# Substitutions in a minibinder against flavin reductase

The target is a flavin reductase from Micromonosporaceae.

Target sequence: MTTHAPVLPVWRCGGCDAPWPCRTRQRELRAEFDEAPTCLALYMGAQLVRASEDLTSVPAGVLHQRFLGWLR

Starting minibinder: MSKREAERITKKYAESEGEISKDEALELKDAMVAFLDGMIAEAPDSIHMLKREARAFKDLILRLFAKGIPSSSRARDVAEAVLVLAAKQ

Folding the sequences together gives this model.
Amino acid sequence: MTTHAPVLPVWRCGGCDAPWPCRTRQRELRAEFDEAPTCLALYMGAQLVRASEDLTSVPAGVLHQRFLGWLR
Amino acid sequence: MSKREAERITKKYAESEGEISKDEALELKDAMVAFLDGMIAEAPDSIHMLKREARAFKDLILRLFAKGIPSSSRARDVAEAVLVLAAKQ
């Protein structure tokens, strides 16, 4: 069983070592929040706030795109 | 404050340039919280997931601003996240 949770504070995926959320996690989250896109956006906004405290050197637009840009 | 006014203020700071002053950061925080409170208030009680996630996001925003004034980049990232929610209305 492979868990695709973020390893804090670096925010890399513990399962595949890609930047979190990795492609696998994105698929899991879309399935978990099926037909609830506003709830998924709320969840990812919360993760963005948490990540912003750890990833202080990442430019603002880059962090936003990473956490929210895949939600289309 | 209404959700519409809260959205307007949030957008103002998301699109601004330069440093966000202490007073401006407090205005932005209040607007984002008001927007999320409006989402919670408008949601039927039967939609527990929406209310739960909105409260969680609100609580993290409040904690972020309580630790001190976030950098302008961080504040804008959070403001942009709120605007994504507004676009889904």
């Amino acid at each position: 069983m492979t868990t695709h949770a973020p390893v804090l504070p670096v925010w890399r995926c513990g399962g595949c070592d890609a930047p979190w959320p990795c492609r696998t996690r994105q698929r899991e989250l879309r399935a978990e929040f099926d037909e609830a896109p506003t709830c998924l956006a709320l969840y990812m906004g919360a993760q963005l706030v948490r990540a912003s405290e750890d990833l202080t050197s990442v430019p603002a637009g880059v962090l936003h795109q990473r956490f929210l840009g895949w939600l289309r | 404050m209404s959700k519409r006014e809260a959205e307007r203020i949030t957008k103002k700071y998301a699109e601004s340039e330069g440093e966000i002053s202490k007073d401006e950061a407090l205005e932005l925080k209040d607007a984002m919280v008001a927007f999320l409170d409006g989402m919670i208030a408008e949601a039927p009680d039967s939609i527990h997931m929406l209310k739960r996630e909105a409260r969680a996001f609100k609580d993290l925003i409040l904690r972020l601003f309580a630790k001190g004034i976030p950098s302008s980049s961080r504040a804008r990232d959070v403001a942009e996240a709120v605007l994504v929610l507004a676009a889904k209305q």

All structures and changes in binding described here are computed predictions, not measurements.

## 1. F57I

The starting design is the first reference. Its Phe57, on helix 3, lies across target Leu42, Gly45, Ala46 and Val49.

With F57I, predicted binding is greatly reduced, and the reference stays. No reliable bound arrangement emerges. A flat ring probably covers the shallow surface at the target's glycine and alanine better than a shorter, branched side chain can.

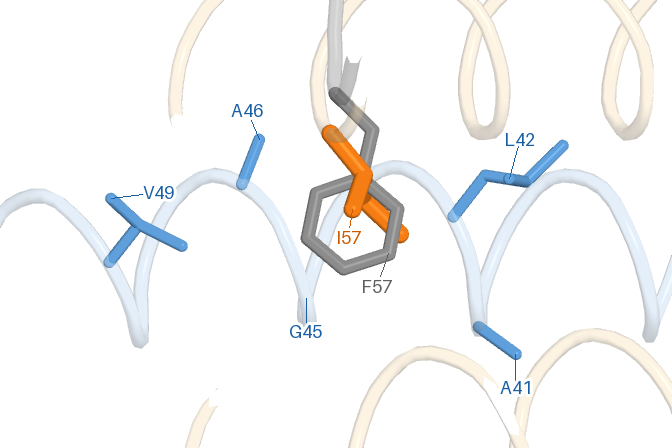
F57I overlaid on the reference pose, with the old side chain gray, the new one orange, and target residues, including Leu42, Gly45 and Val49, blue. Each close-up shows one of several predicted models, with close polar atoms joined by dashes; the text counts only contacts that most of the models share.

## 2. M49F, L64A, A81I

On binder helix 3, Met49 touches target Phe33 and Cys39, and Leu64 meets target Val49 and Glu53. Ala81, on helix 4, grazes target Gly45, Leu48, His64 and Leu68.

Together, the substitutions sharply reduce predicted binding and are dropped. The complex is too uncertain to read. Crowding by Ile81 is plausible, but no single substitution can be blamed.

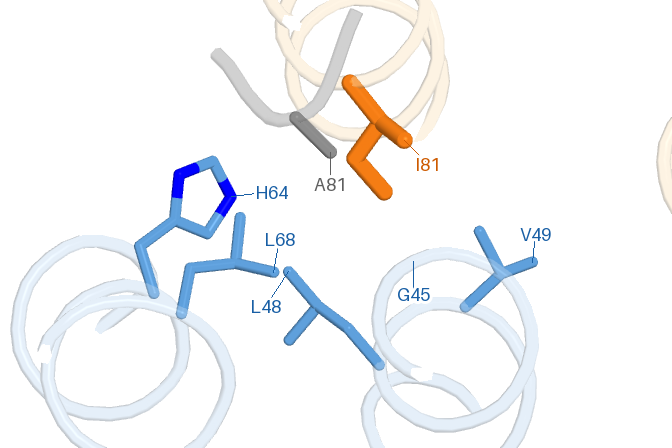
A81I among target Gly45, Leu48, His64 and Leu68.

## 3. A54E, L64F, L85F

Binder Ala54, on helix 3, rests against target Leu42, and binder Leu64 against target Val49 and Glu53. From helix 4, Leu85 reaches target Ala41 and Leu42.

Predicted binding is much reduced, so the reference holds. The binder cannot be placed with confidence. A charge beside target Leu42 could be costly, as could either added ring.

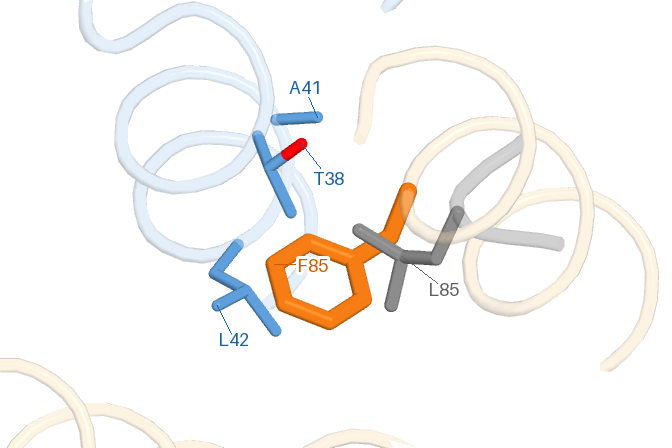
L85F superimposed on the reference pose near target Thr38, Ala41 and Leu42.

## 4. L60A

Leu60, on binder helix 3, contacts target Ala46, Val49 and Arg50.

Trimming it to alanine greatly improves predicted binding, and this variant becomes the reference. The alanine still touches target Ala46 and Val49. Elsewhere, binder Glu53 gains contact with target Tyr43, and binder Lys67 packs against its salt-bridge partner, target Glu53. Leucine's branched bulk may have kept the helix from settling onto the target.

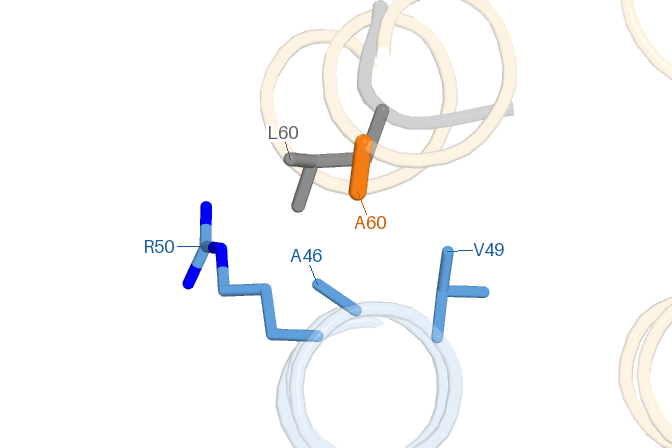
L60A opposite target Ala46, Val49 and Arg50.

## 5. A54V

This substitution adds two methyl groups to binder Ala54, which touches target Leu42.

Predicted binding is reduced, and alanine stays. Val54 still meets that leucine, but binder Glu53 loses target Tyr43. The larger side chain seems to nudge this closely fitted stretch of helix out of place.

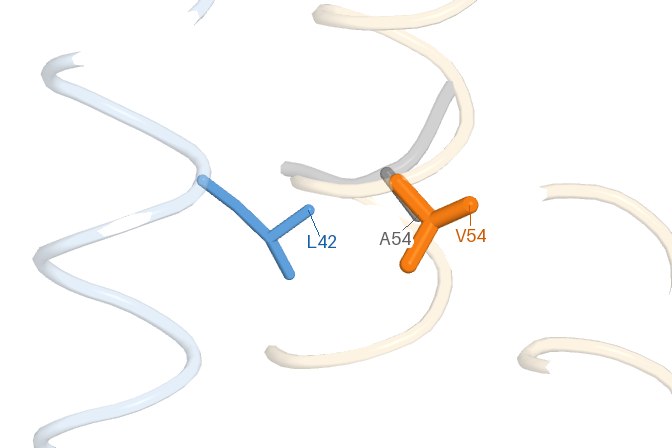
A54V beside target Leu42.

## 6. L36V, E53F, A54I

Leu36, on binder helix 2, only brushes target Leu42. Binder Glu53 lies against target Phe33, Leu42 and Tyr43, and neighboring Ala54 shares the same leucine.

The result is a large reduction in predicted binding, and the variant is set aside. Binder Phe53 keeps the glutamate's partners and adds target Cys39, Ile54 stays on target Leu42, and Val36 has no stable contact. However, binder Met39 and Met49 lose their packing on the target. Extra bulk at 53 and 54 may displace them, though the effects are not separated.

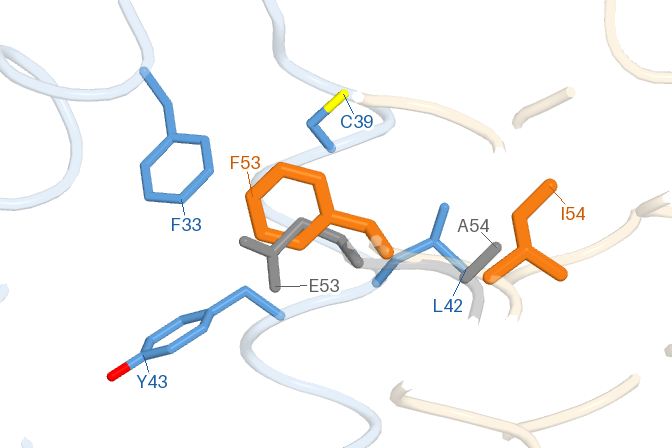
E53F and A54I with target Phe33, Cys39, Leu42 and Tyr43.

## 7. F57I

F57I is now applied to the reference carrying L60A, where binder Phe57 still spans target Leu42, Gly45, Ala46 and Val49.

Again predicted binding is greatly reduced, and phenylalanine is retained. No dependable pose results, suggesting that the gain from L60A cannot make up for exchanging the ring for isoleucine.

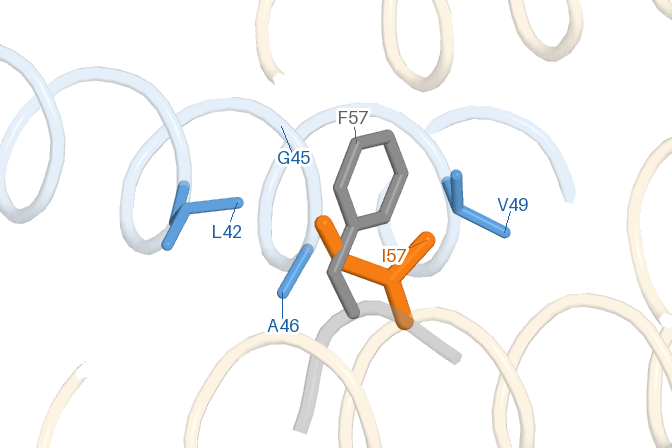
F57I facing target Leu42, Gly45, Ala46 and Val49.

## 8. F57Y, K67R, D77I

Binder Phe57 covers the patch around target Gly45, and binder Lys67 pairs with target Glu53. Asp77, on binder helix 4, hydrogen-bonds to the backbone of target Gly61.

This combination strongly reduces predicted binding and is not kept. Tyr57 covers the same patch, Arg67 preserves the salt bridge, and Ile77 meets target Ala60, Leu63 and His64. These contacts do not explain the loss. Burying tyrosine's hydroxyl without a partner is one possibility.

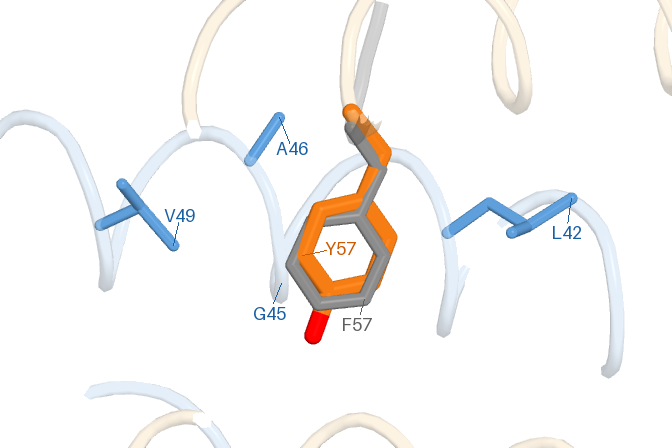
F57Y over target Leu42, Gly45, Ala46 and Val49.

## 9. M49D

Met49, near the start of binder helix 3, leans on target Phe33 and Cys39. Aspartate is shorter and charged.

Predicted binding is essentially unchanged, and the reference keeps methionine. Asp49 only skims target Cys39, so the methionine's packing appears to contribute little.

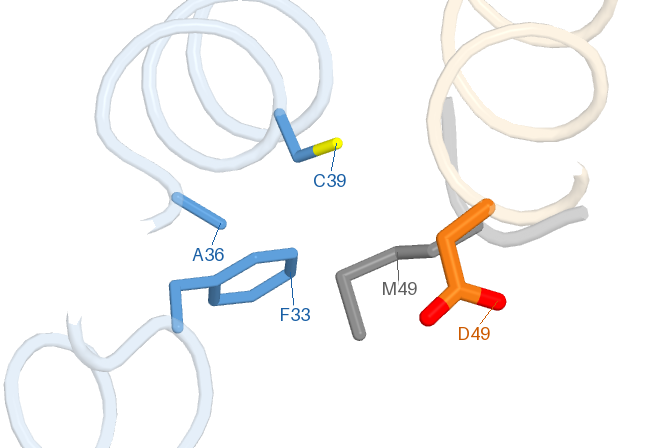
M49D near target Phe33, Ala36 and Cys39.

## 10. E53A

Alanine replaces binder Glu53, whose side chain reaches target Phe33, Leu42 and Tyr43.

A steep reduction in predicted binding follows, and glutamate stays. The variant has no trustworthy bound model. Although charged at its tip, glutamate has a hydrocarbon stem, which probably supplies packing that alanine cannot.

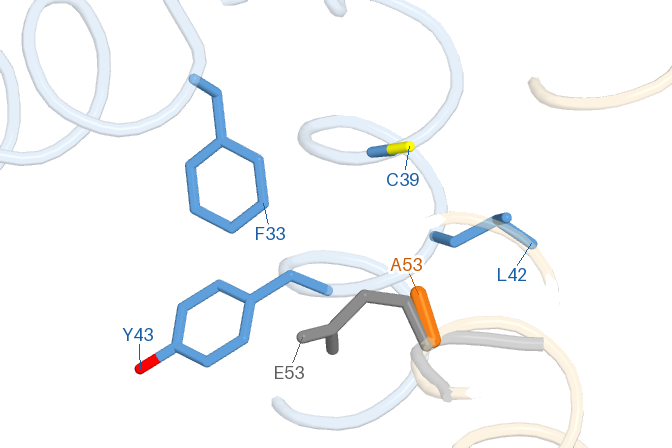
E53A alongside target Phe33, Cys39, Leu42 and Tyr43.

## 11. L64K, K67Y, L85M

Binder Leu64 touches target Val49 and Glu53, binder Lys67 forms a salt bridge with that glutamate, and binder Leu85 meets target Ala41 and Leu42.

Predicted binding is heavily reduced, leaving the reference in place. Lys64 keeps target Val49 and hydrogen-bonds to target Ser52, Met85 retains the leucine's partners, and Tyr67 makes no lasting contact. Losing the salt bridge or placing a charge beside valine could each contribute.

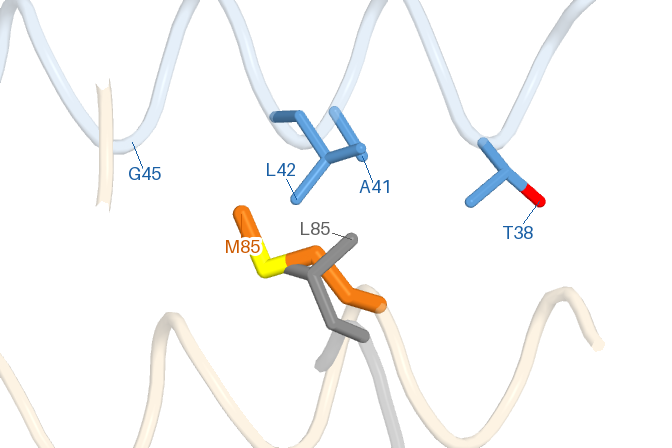
L85M next to target Thr38, Ala41, Leu42 and Gly45.

## 12. D77L

Binder Asp77, hydrogen-bonded to the backbone of target Gly61, becomes a nonpolar residue of similar shape.

Predicted binding is improved, and D77L joins L60A in the reference. Leu77 gives up the hydrogen bond and nestles among target Leu48, Ala60, Leu63 and His64. Binder Arg74 also trades packing on target Ser52 for a hydrogen bond to the backbone of target Leu55. This largely nonpolar patch likely suits leucine better than a carboxylate, which is costly to remove from water.

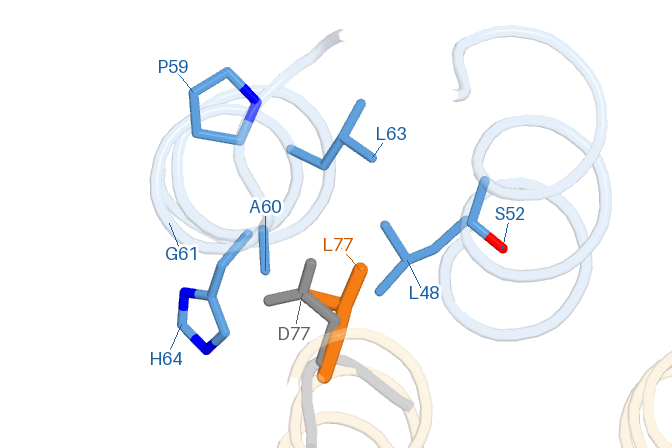
D77L with target Leu48, Ala60, Gly61, Leu63 and His64.

## 13. A60W

Binder Ala60, which sits against target Ala46 and Val49, becomes tryptophan.

The substitution greatly reduces predicted binding and is discarded. No convincing complex is obtained. The large, rigid indole probably holds the helices apart, in keeping with the crowding inferred for leucine.

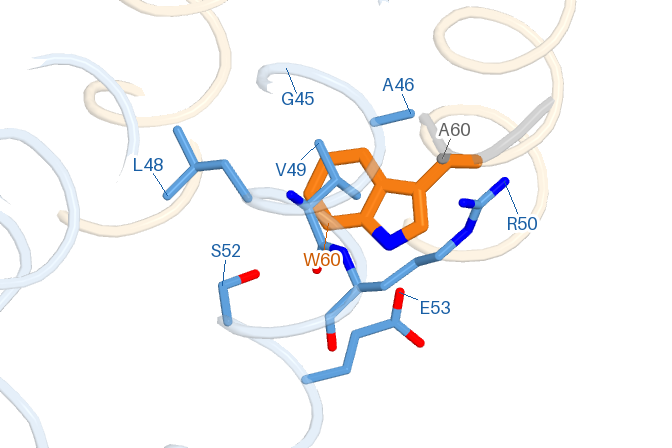
A60W laid over the reference pose near target Ala46, Val49, Arg50 and Glu53.

## 14. M49V

Valine takes the place of binder Met49, which contacts target Phe33 and Cys39.

There is no appreciable change in predicted binding, and the reference stands. The valine keeps only target Cys39. As with aspartate, reaching target Phe33 from this position seems dispensable.

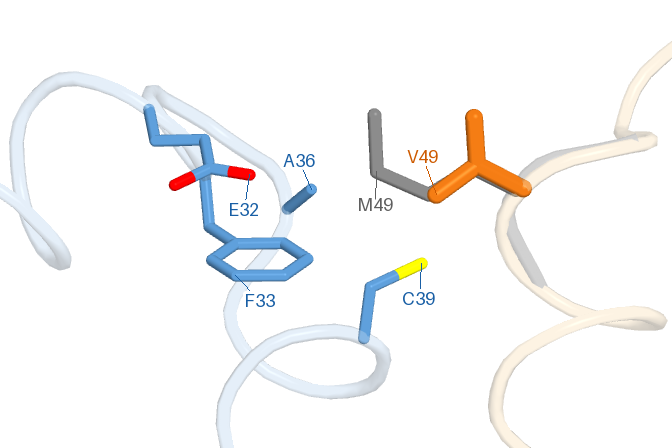
M49V close to target Glu32, Phe33, Ala36 and Cys39.

## 15. K88L

Lys88, at the end of binder helix 4, lies along target Pro37 and Ala41.

With leucine here, predicted binding stays about the same, so lysine remains. Leu88 makes only glancing contact with target Pro37, Thr38 and Ala41. Neither the charge nor the packing at this edge appears essential.

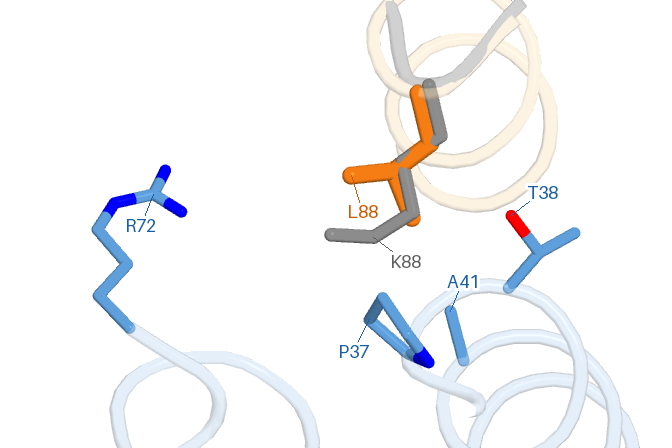
K88L by target Pro37, Thr38 and Ala41.

## 16. F57V

Binder Phe57, covering target Leu42, Gly45, Ala46 and Val49, is exchanged for valine.

Predicted binding is reduced, and the substitution is not carried forward. Val57 reaches only target Leu42 and Ala46. Binder Glu53 loses target Phe33 and binder Ala60 loses target Ala46, although helix 4 picks up contacts with target Leu68 and Thr38. Lost ring coverage is the likely cause. Why valine costs less than isoleucine is unclear, and their references differ.

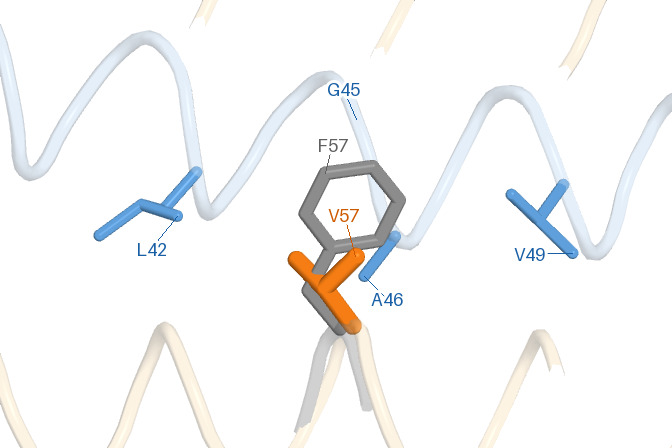
F57V across from target Leu42, Gly45, Ala46 and Val49.

## 17. E17D

Glu17 sits in a binder loop and has no persistent contact with the target.

Shortening it leaves predicted binding effectively unchanged, and the reference is kept. Asp17 likewise stays clear of the target and preserves the charge, which probably explains the neutral result.

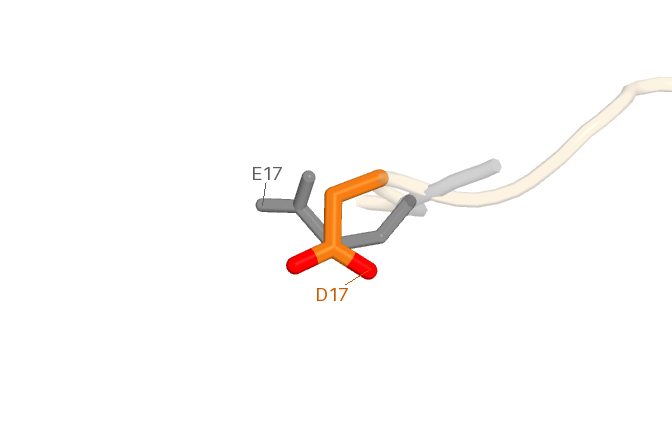
E17D, with no target residue near enough to show.

## 18. I47D, A60R, L85V

Binder Ile47 is a loop residue with no regular target partner. Binder Ala60 touches target Ala46 and Val49, and binder Leu85 touches target Ala41 and Leu42.

Predicted binding is improved, and all three substitutions enter the reference. Asp47 stays off the target, and Val85 keeps the leucine's partners. Arg60 extends its packing to target Arg50, despite their like charges. Binder Glu80 gains a hydrogen bond to target His64, while binder Lys88 loses target Ala41 and gains a backbone hydrogen bond with target Thr38. Arginine's slender, flexible chain may fit where leucine and tryptophan crowd, but no substitution can be credited alone.

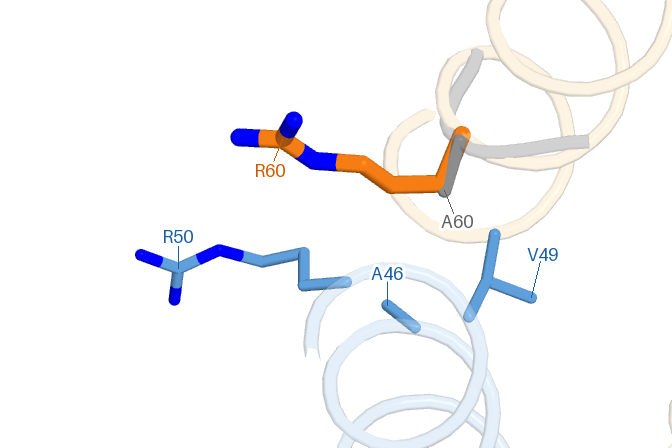
A60R with target Ala46, Val49 and Arg50.

## The final design and what the target favors

Variant 18 is the best overall. It carries I47D, L60R, D77L and L85V, and its predicted binding is greatly improved over the start.

Final sequence: MSKREAERITKKYAESEGEISKDEALELKDAMVAFLDGMIAEAPDSDHMLKREARAFKDRILRLFAKGIPSSSRARLVAEAVLVVAAKQ

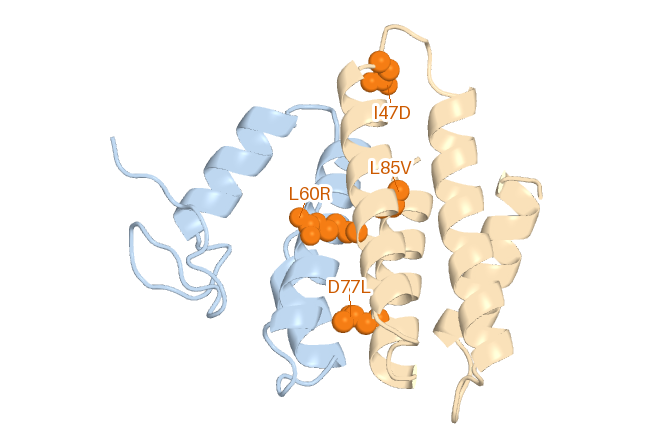
The final complex, with the target pale blue, the binder pale orange and side chains that differ from the start as orange spheres.

The predictions favor binder helices 3 and 4 lying closely along the target helix that bears Leu42, Gly45, Ala46 and Val49. At the center, they favor a flat phenylalanine at binder position 57, supported by a long glutamate at 53 and a small alanine at 54. Leucine is preferred to aspartate at 77, facing target Leu48 and Leu63. Binder Leu64 and the Lys67 salt bridge persist, although neither is varied alone.

Binder position 60 does better with alanine than leucine and accepts arginine in the final combination, where valine also serves at 85. Positions 17, 49 and 88 tolerate the single substitutions tried.

The predictions argue against isoleucine or valine at binder position 57, alanine at 53, added bulk at 54, and leucine or tryptophan at 60. They favor nonpolar side chains where the target has room for them, and small ones where the helices come close.